Client: The target is a bacterial putative Se/S carrier protein-like domain-containing protein.

Target sequence: MRYIATFYSHFGAIRFKNEAHSSVTSIELMPVPRNLSSSCGTCARFEAPDDYTYQCDESGEVEQVVRETDNGFEQIYSST

Starting nanobody, numbered sequentially along the chain: QVQLQESGGGLVQAGGSLRLSCAASGTTARVLADGWYRQAPGKQREWVAGIFSDGSTYYADFVKGRFTISRDNAKNTVFLQMNSLKPEDTAVYYCNRAIRLDGLYLSPWGKGTQVTVSS

In silico complex, binder last:
Amino acid sequence: MRYIATFYSHFGAIRFKNEAHSSVTSIELMPVPRNLSSSCGTCARFEAPDDYTYQCDESGEVEQVVRETDNGFEQIYSST
Amino acid sequence: QVQLQESGGGLVQAGGSLRLSCAASGTTARVLADGWYRQAPGKQREWVAGIFSDGSTYYADFVKGRFTISRDNAKNTVFLQMNSLKPEDTAVYYCNRAIRLDGLYLSPWGKGTQVTVSS
């Protein structure tokens, strides 16, 4: 399954990529897609198992995590 | 208001070293991370190195062990030690800080310092 994480700042993207769990693969930092709301213009696109869940860390830098679907995005985590 | 001021840039021969400093002043806020970025003429600004509140450090691939980011919390200052400099490192270097203040995320920039590496 393909996922996208968005961040409040570029630092969140850098940390996410460097500290990804072993179940997360194919991480790419890229511009945020037009149809996805984000505070920071950089997001992380990655592969993970279908049952992947995101656990918020103490920094709070991850704004949301969405699963890519045929019809767009399904939000699986939001910081708000 | 948080203000960032870079210093330590200048002209240096290839293979030389420089130490950049970023002095932060203003309101006390929760600091999440500090970083160095650079922008060469006609190019987009690119990330160089970062240091997070827990002390973790990360570097862009092109650094290849030549630069070291560090922080002195007592002086509220972030450093970038730049060794084995190459002409392609020529750029304006900026510091950036990620902070959380009253529930808001802010990421102010410094004004930049020029680094010029001659062959």

Consultant: Every structure and outcome discussed here is computed, and none comes from a binding measurement.

Client: What happens with isoleucine in place of the binder's Thr28?

Consultant: The mutant scores about level with the starting design. Neither side chain makes a lasting contact with the target from this CDR1 position, so exchanging a hydroxyl for a greasier group probably matters little. The starting design remains the template, the best so far and the base for the next mutation.

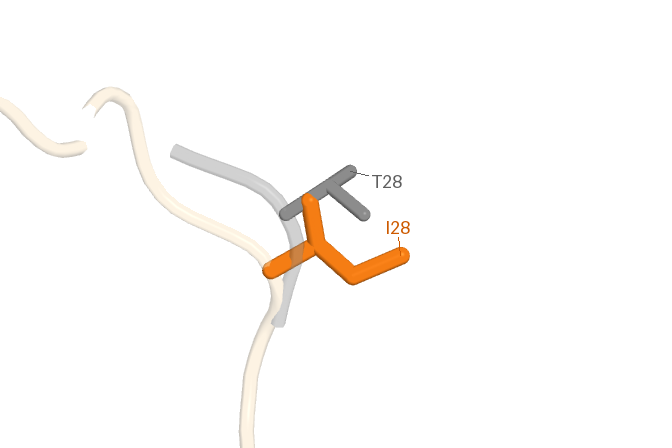
Isoleucine in place of Thr28, with no target residue near enough to draw; close-ups show the old side chain in gray, the new in orange and target residues in blue. Throughout, dashed lines are the polar contacts of just the one model drawn; only those that persist from model to model count as bonds in the text.

Client: And aspartate in place of Tyr105, in CDR3?

Consultant: The predicted effect is negative, so tyrosine stays. It lies against the target's Tyr8 and hydrogen-bonds to the backbone of target Gly60. The mutant cannot be placed reliably, so its contacts are unknown. Plausibly, aspartate lacks the ring's surface and brings a negative charge to an already acidic loop.

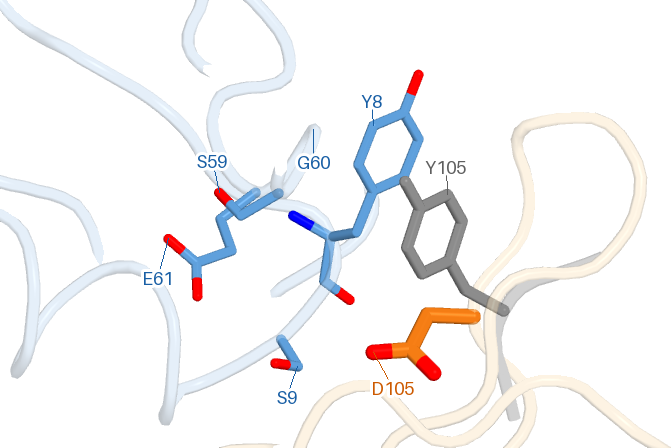
Aspartate in place of Tyr105, with target Tyr8, Ser9, Ser59, Gly60 and Glu61.

Client: How does arginine in place of Ser56 fare?

Consultant: It is expected to enhance affinity, and this mutant becomes the template. The CDR2 serine only grazes the target's Arg15 and Glu19, whereas arginine reaches far enough to form a salt bridge with Glu19. It also comes near the positive Arg15, but the attraction appears to outweigh the repulsion.

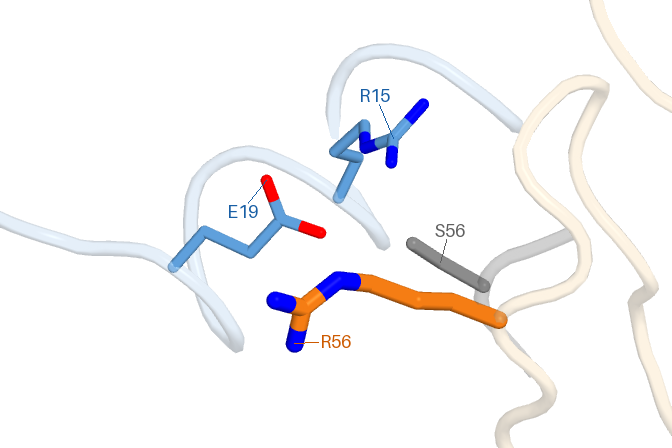
Arginine in place of Ser56, with target Arg15 and Glu19.

Client: What about tryptophan in place of Ala98?

Consultant: That mutant scores far below the template and is dropped. This CDR3 alanine sits directly against the target's Phe11. With tryptophan, no dependable arrangement of the complex emerges. The likely reason is crowding, since a space that suits a methyl group may have no room for two fused rings.

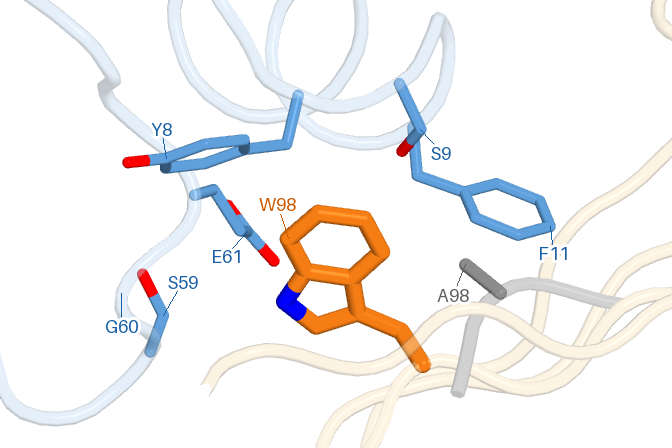
Tryptophan in place of Ala98, with target Tyr8, Ser9, Phe11, Ser59, Gly60 and Glu61.

Client: Does isoleucine in place of Leu32 make a difference?

Consultant: Predicted affinity is essentially unchanged, and leucine is kept. In CDR1, leucine brushes the target's Ser59 and Glu61, while isoleucine rests more firmly on Glu61. The binder's Tyr58 gains contact with target Arg15, and its Arg100 bonds to the target's Gly60 backbone, but its Tyr37 leaves target Phe11. These shifts may simply cancel.

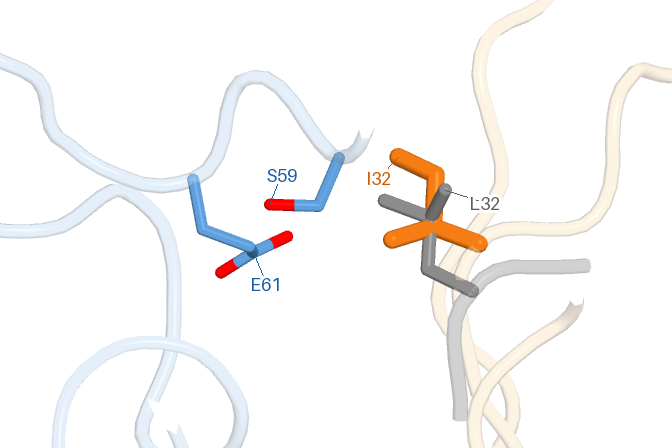
Isoleucine in place of Leu32, with target Ser59 and Glu61.

Client: What does asparagine in place of Asp54 do?

Consultant: Its predicted effect is positive, making this the new template. The CDR2 aspartate forms a salt bridge with the target's Arg15 but lies close to the target's negative Glu19. Neutral asparagine still touches Arg15 and hydrogen-bonds to Glu19, so trading repulsion for a bond seems worth the lost bridge.

The surroundings adjust too. Binder Ser53 and Tyr105 gain hydrogen bonds to target Arg15 and Ser9 respectively, and binder Leu32 meets target Gly60. The binder's Arg56 no longer crowds Arg15, though its Arg30 and Tyr37 lose their bonds to target Glu58 and His10.

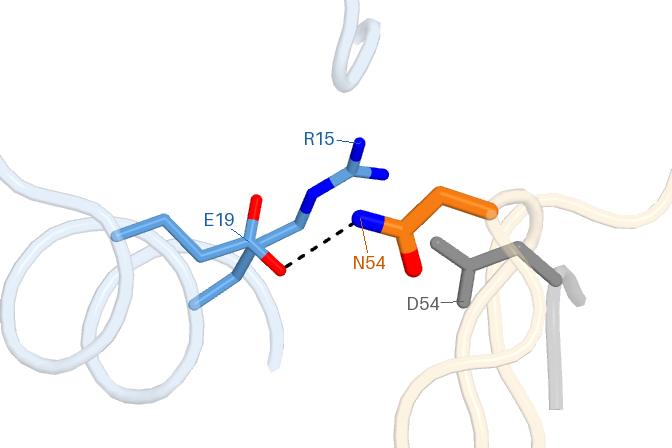
Asparagine in place of Asp54, with target Arg15 and Glu19.

Client: How about phenylalanine in place of the binder's Tyr58?

Consultant: This is expected to reduce affinity sharply, so the template stands. The CDR2 tyrosine covers Ile14, Asn18 and Glu19 on the target's helix and hydrogen-bonds to Glu19. The mutant's position on the target is too uncertain to read. Since phenylalanine lacks only the hydroxyl, that bond is the natural suspect.

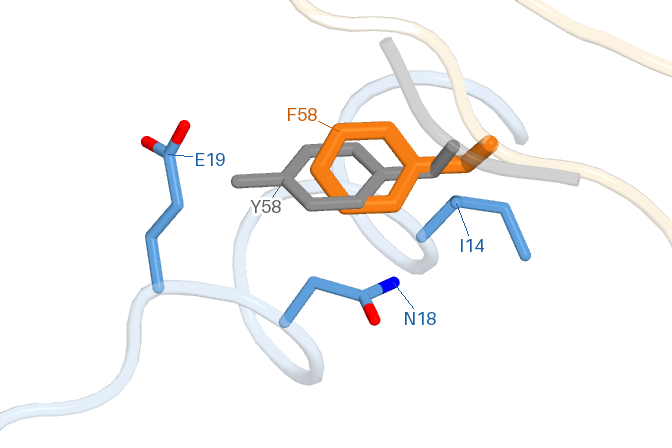
Phenylalanine in place of Tyr58, with target Ile14, Asn18 and Glu19.

Client: And isoleucine in place of Leu32, now that the template carries Asn54?

Consultant: Here the mutant scores far below the template and is set aside. Leucine now leans on the target's Gly60, and the isoleucine version yields no trustworthy complex. Branching nearer the backbone may be awkward in this closer fit. A mutation that is harmless in one template can be costly in another.

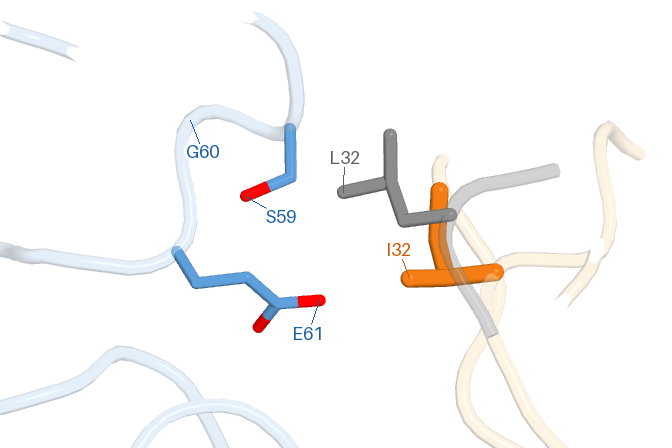
Isoleucine in place of Leu32, with target Ser59, Gly60 and Glu61.

Client: What comes of leucine in place of Tyr105?

Consultant: The predicted effect is strongly negative, and tyrosine is retained. In this template it touches the target's Tyr8, Ser9 and Glu61, hydrogen-bonding to the last two. Leucine still meets Tyr8 and Glu61 but has neither a ring nor a polar group.

Binder Arg30, Tyr37 and Arg100 gain hydrogen bonds, while binder Leu32 leaves target Gly60, and binder Ser53 and Asn54 lose contacts with target Arg15. A purely aliphatic side chain seems to seat the nanobody less well.

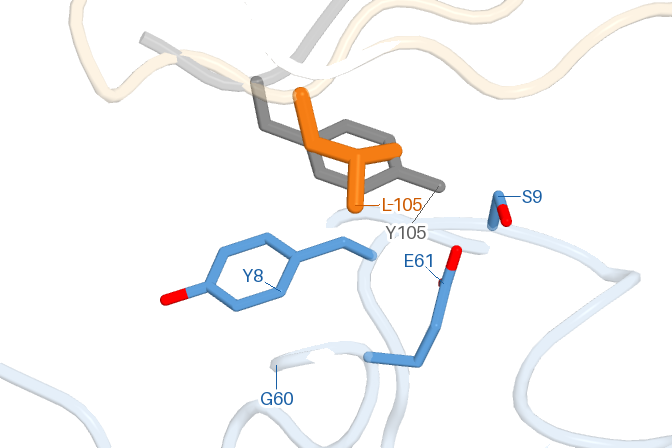
Leucine in place of Tyr105, with target Tyr8, Ser9, Gly60 and Glu61.

Client: What is predicted for histidine in place of Asn96?

Consultant: The mutant scores above the template and replaces it. Both side chains meet the target's Phe11 from CDR3, but histidine offers a flat aromatic ring, which may fit the phenyl group better. The framework's Tyr37 also regains its hydrogen bond to target His10, which could contribute.

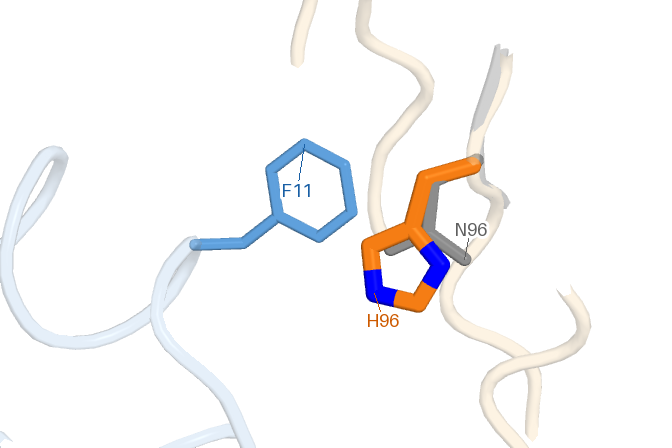
Histidine in place of Asn96, with target Phe11.

Client: And histidine in place of Tyr105?

Consultant: This mutation is expected to enhance affinity, and it joins the template. Histidine gives up tyrosine's contacts with the target's Ser9 and Glu61, keeps the one with Tyr8 and hydrogen-bonds to the Gly60 backbone. That exchange does not obviously explain the gain. Still, unlike aspartate and leucine, both tyrosine and histidine combine a ring with a hydrogen-bond donor, which may be what this site favors.

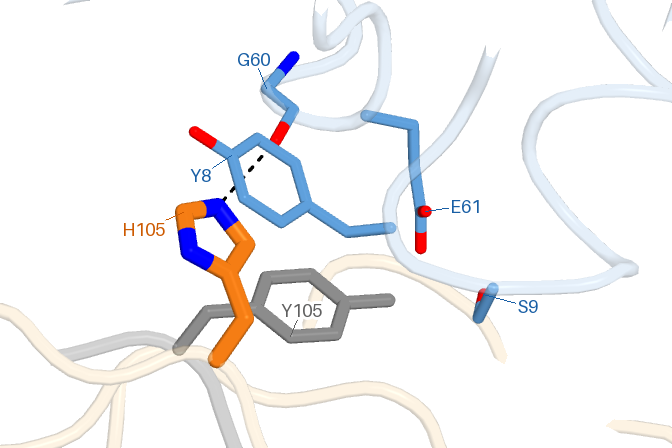
Histidine in place of Tyr105, with target Tyr8, Ser9, Gly60 and Glu61.

Client: With both histidines present, how does phenylalanine in place of Tyr58 do?

Consultant: The predicted effect is again strongly negative, so tyrosine stays. This time the contacts are readable: the ring still lies against the target's Asn18 and Glu19, but the hydrogen bond to Glu19 is gone. Binder Ser53 and Asn54 lose their hold on target Arg15, and Asn54 also loses its bond to Glu19.

The binder's Arg56 regains a salt bridge with Glu19 that the template no longer shows, without rescuing the mutant. I infer that the hydroxyl helps hold CDR2 in position.

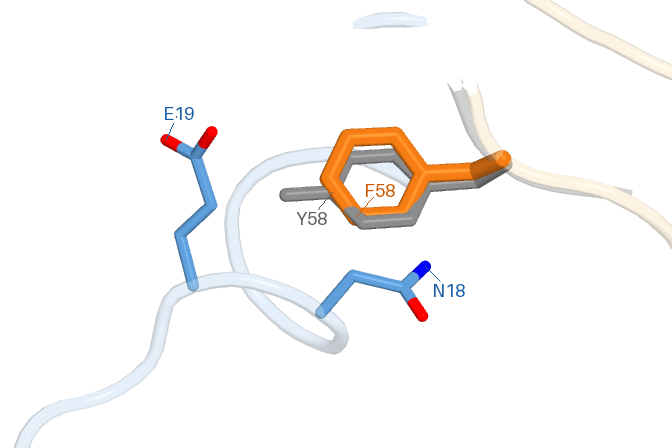
Phenylalanine in place of Tyr58, with target Asn18 and Glu19.

Client: What about glutamate in place of Asn54?

Consultant: It is expected to reduce affinity greatly and is not adopted. Asparagine touches the target's Arg15 and bonds to its Glu19. Glutamate forms a salt bridge with Arg15, but loses the Glu19 bond and approaches the target's negative Glu58.

Binder Arg56 pairs with Glu19 but crowds Arg15, and binder Tyr58 gains a contact, while binder Phe52, Ser53 and His105 each lose one. As with aspartate, a negative charge here seems unable to reach Arg15 without meeting an acidic neighbor.

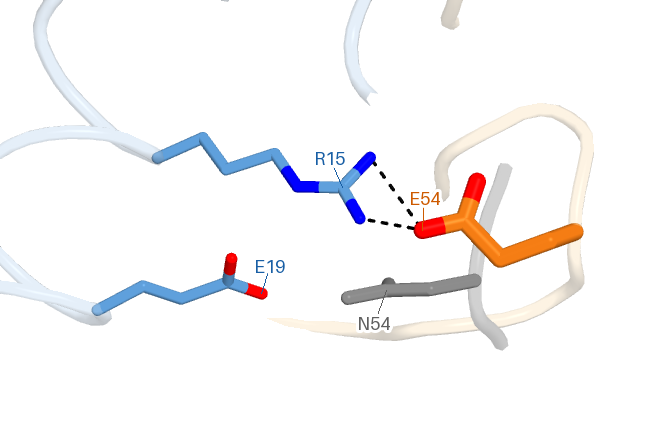
Glutamate in place of Asn54, with target Arg15 and Glu19.

Client: How does tyrosine in place of Leu32 compare?

Consultant: It scores below the template, which keeps leucine. Leucine rests on the target's Gly60 and Glu61. Tyrosine spreads across the target's Phe11, Arg15, Ser59 and Glu61 but leaves Gly60, and the binder's His105 loses its bond to that glycine. The larger ring may disturb the fit against this loop despite touching more of the target.

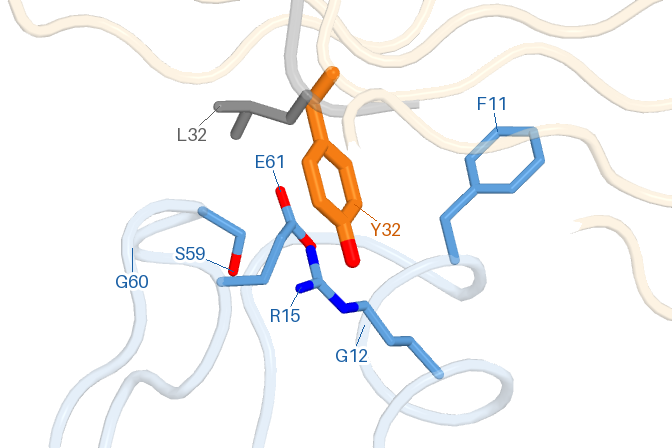
Tyrosine in place of Leu32, with target Phe11, Gly12, Arg15, Ser59, Gly60 and Glu61.

Client: And glutamine in place of Tyr58?

Consultant: A large drop in affinity is predicted, leaving the template as it is. Tyrosine lies along the target's Asn18 and Glu19 and bonds to the latter, whereas the mutant settles into no convincing position. Glutamine can donate hydrogen bonds but has no rigid ring. Taken with phenylalanine, this suggests that ring and hydroxyl are both needed.

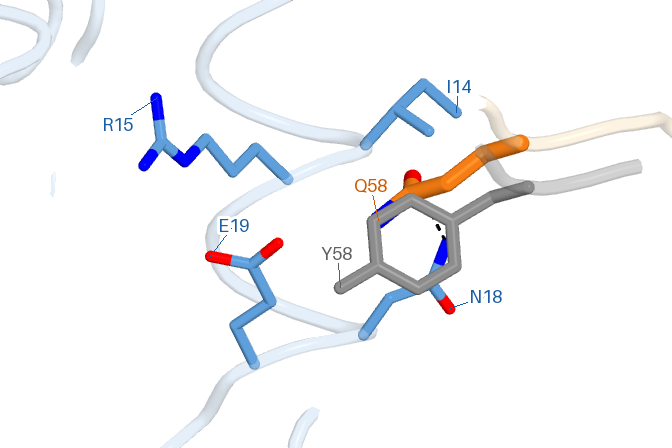
Glutamine in place of Tyr58, with target Ile14, Arg15, Asn18 and Glu19.

Client: What happens with asparagine in place of Arg100?

Consultant: The predicted effect is neutral, so arginine remains. It only skims the target's Gly60 from CDR3, and asparagine makes no persistent contact. The binder's His105 loses its bond to the Gly60 backbone with no evident penalty, so that bond alone is probably not decisive.

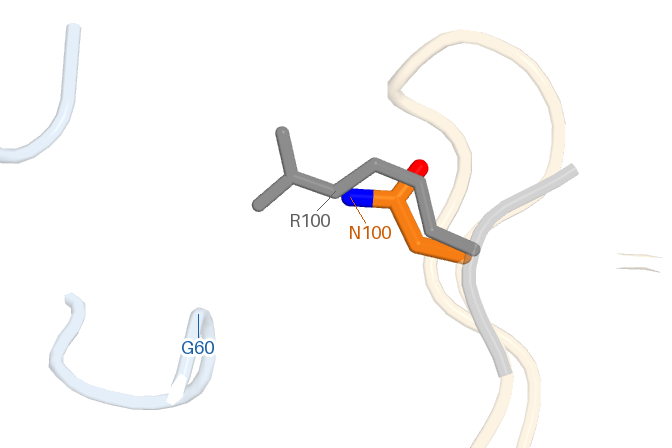
Asparagine in place of Arg100, with target Gly60.

Client: And lysine in place of Arg100?

Consultant: The mutant scores about the same as the template and is not carried forward. Lysine keeps the positive charge but loses arginine's faint contact with target Gly60. With charged and neutral side chains faring alike, this position appears to contribute little.

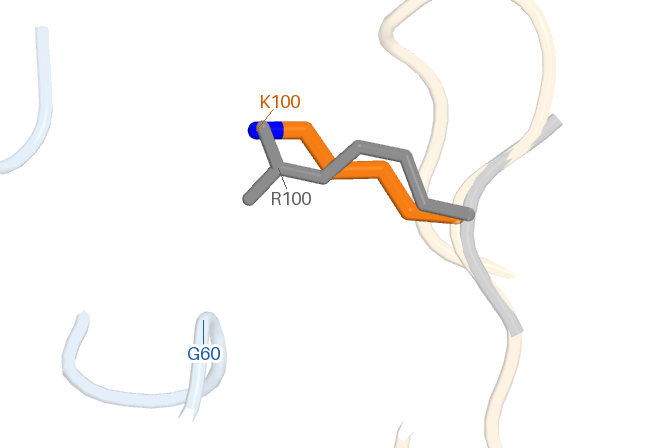
Lysine in place of Arg100, with target Gly60.

Client: Which design comes out best overall?

Consultant: The one combining asparagine in place of Asp54, arginine in place of Ser56, and histidine in place of both Asn96 and Tyr105. It scores far above the starting design, and its interface is predicted with confidence.

Final sequence: QVQLQESGGGLVQAGGSLRLSCAASGTTARVLADGWYRQAPGKQREWVAGIFSNGRTYYADFVKGRFTISRDNAKNTVFLQMNSLKPEDTAVYYCHRAIRLDGLHLSPWGKGTQVTVSS

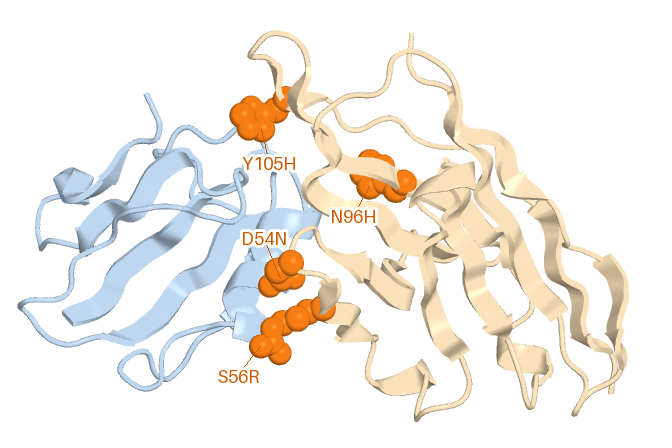
The final complex, with the target in pale blue, the binder in pale orange and side chains that differ from the start as orange spheres.

Client: So what does this target want from a binder?

Consultant: The predictions favor close, largely aromatic cover for the target's His10, Phe11 and Ile14, supplied by the binder's Tyr37, Trp47, Phe52 and His96 alongside its small Ala33 and Ala98. Of these, only positions 96 and 98 are varied, so the others' importance is inferred from contacts.

At the target's Arg15, Asn18 and Glu19, they favor neutral hydrogen-bonding partners: binder Ser53, Asn54 and especially Tyr58, with both ring and hydroxyl. Binder Arg56 helps when introduced, although it has no lasting contact in the final model. Against the target's loops, they favor leucine at binder position 32 and a polar aromatic ring, preferably histidine, at 105. Positions 28 and 100 appear tolerant.

They disfavor negative charge at binder positions 54 and 105, leucine at 105, bulky rings at 32 and 98, isoleucine at 32 with Asn54 present, and the loss of tyrosine at 58.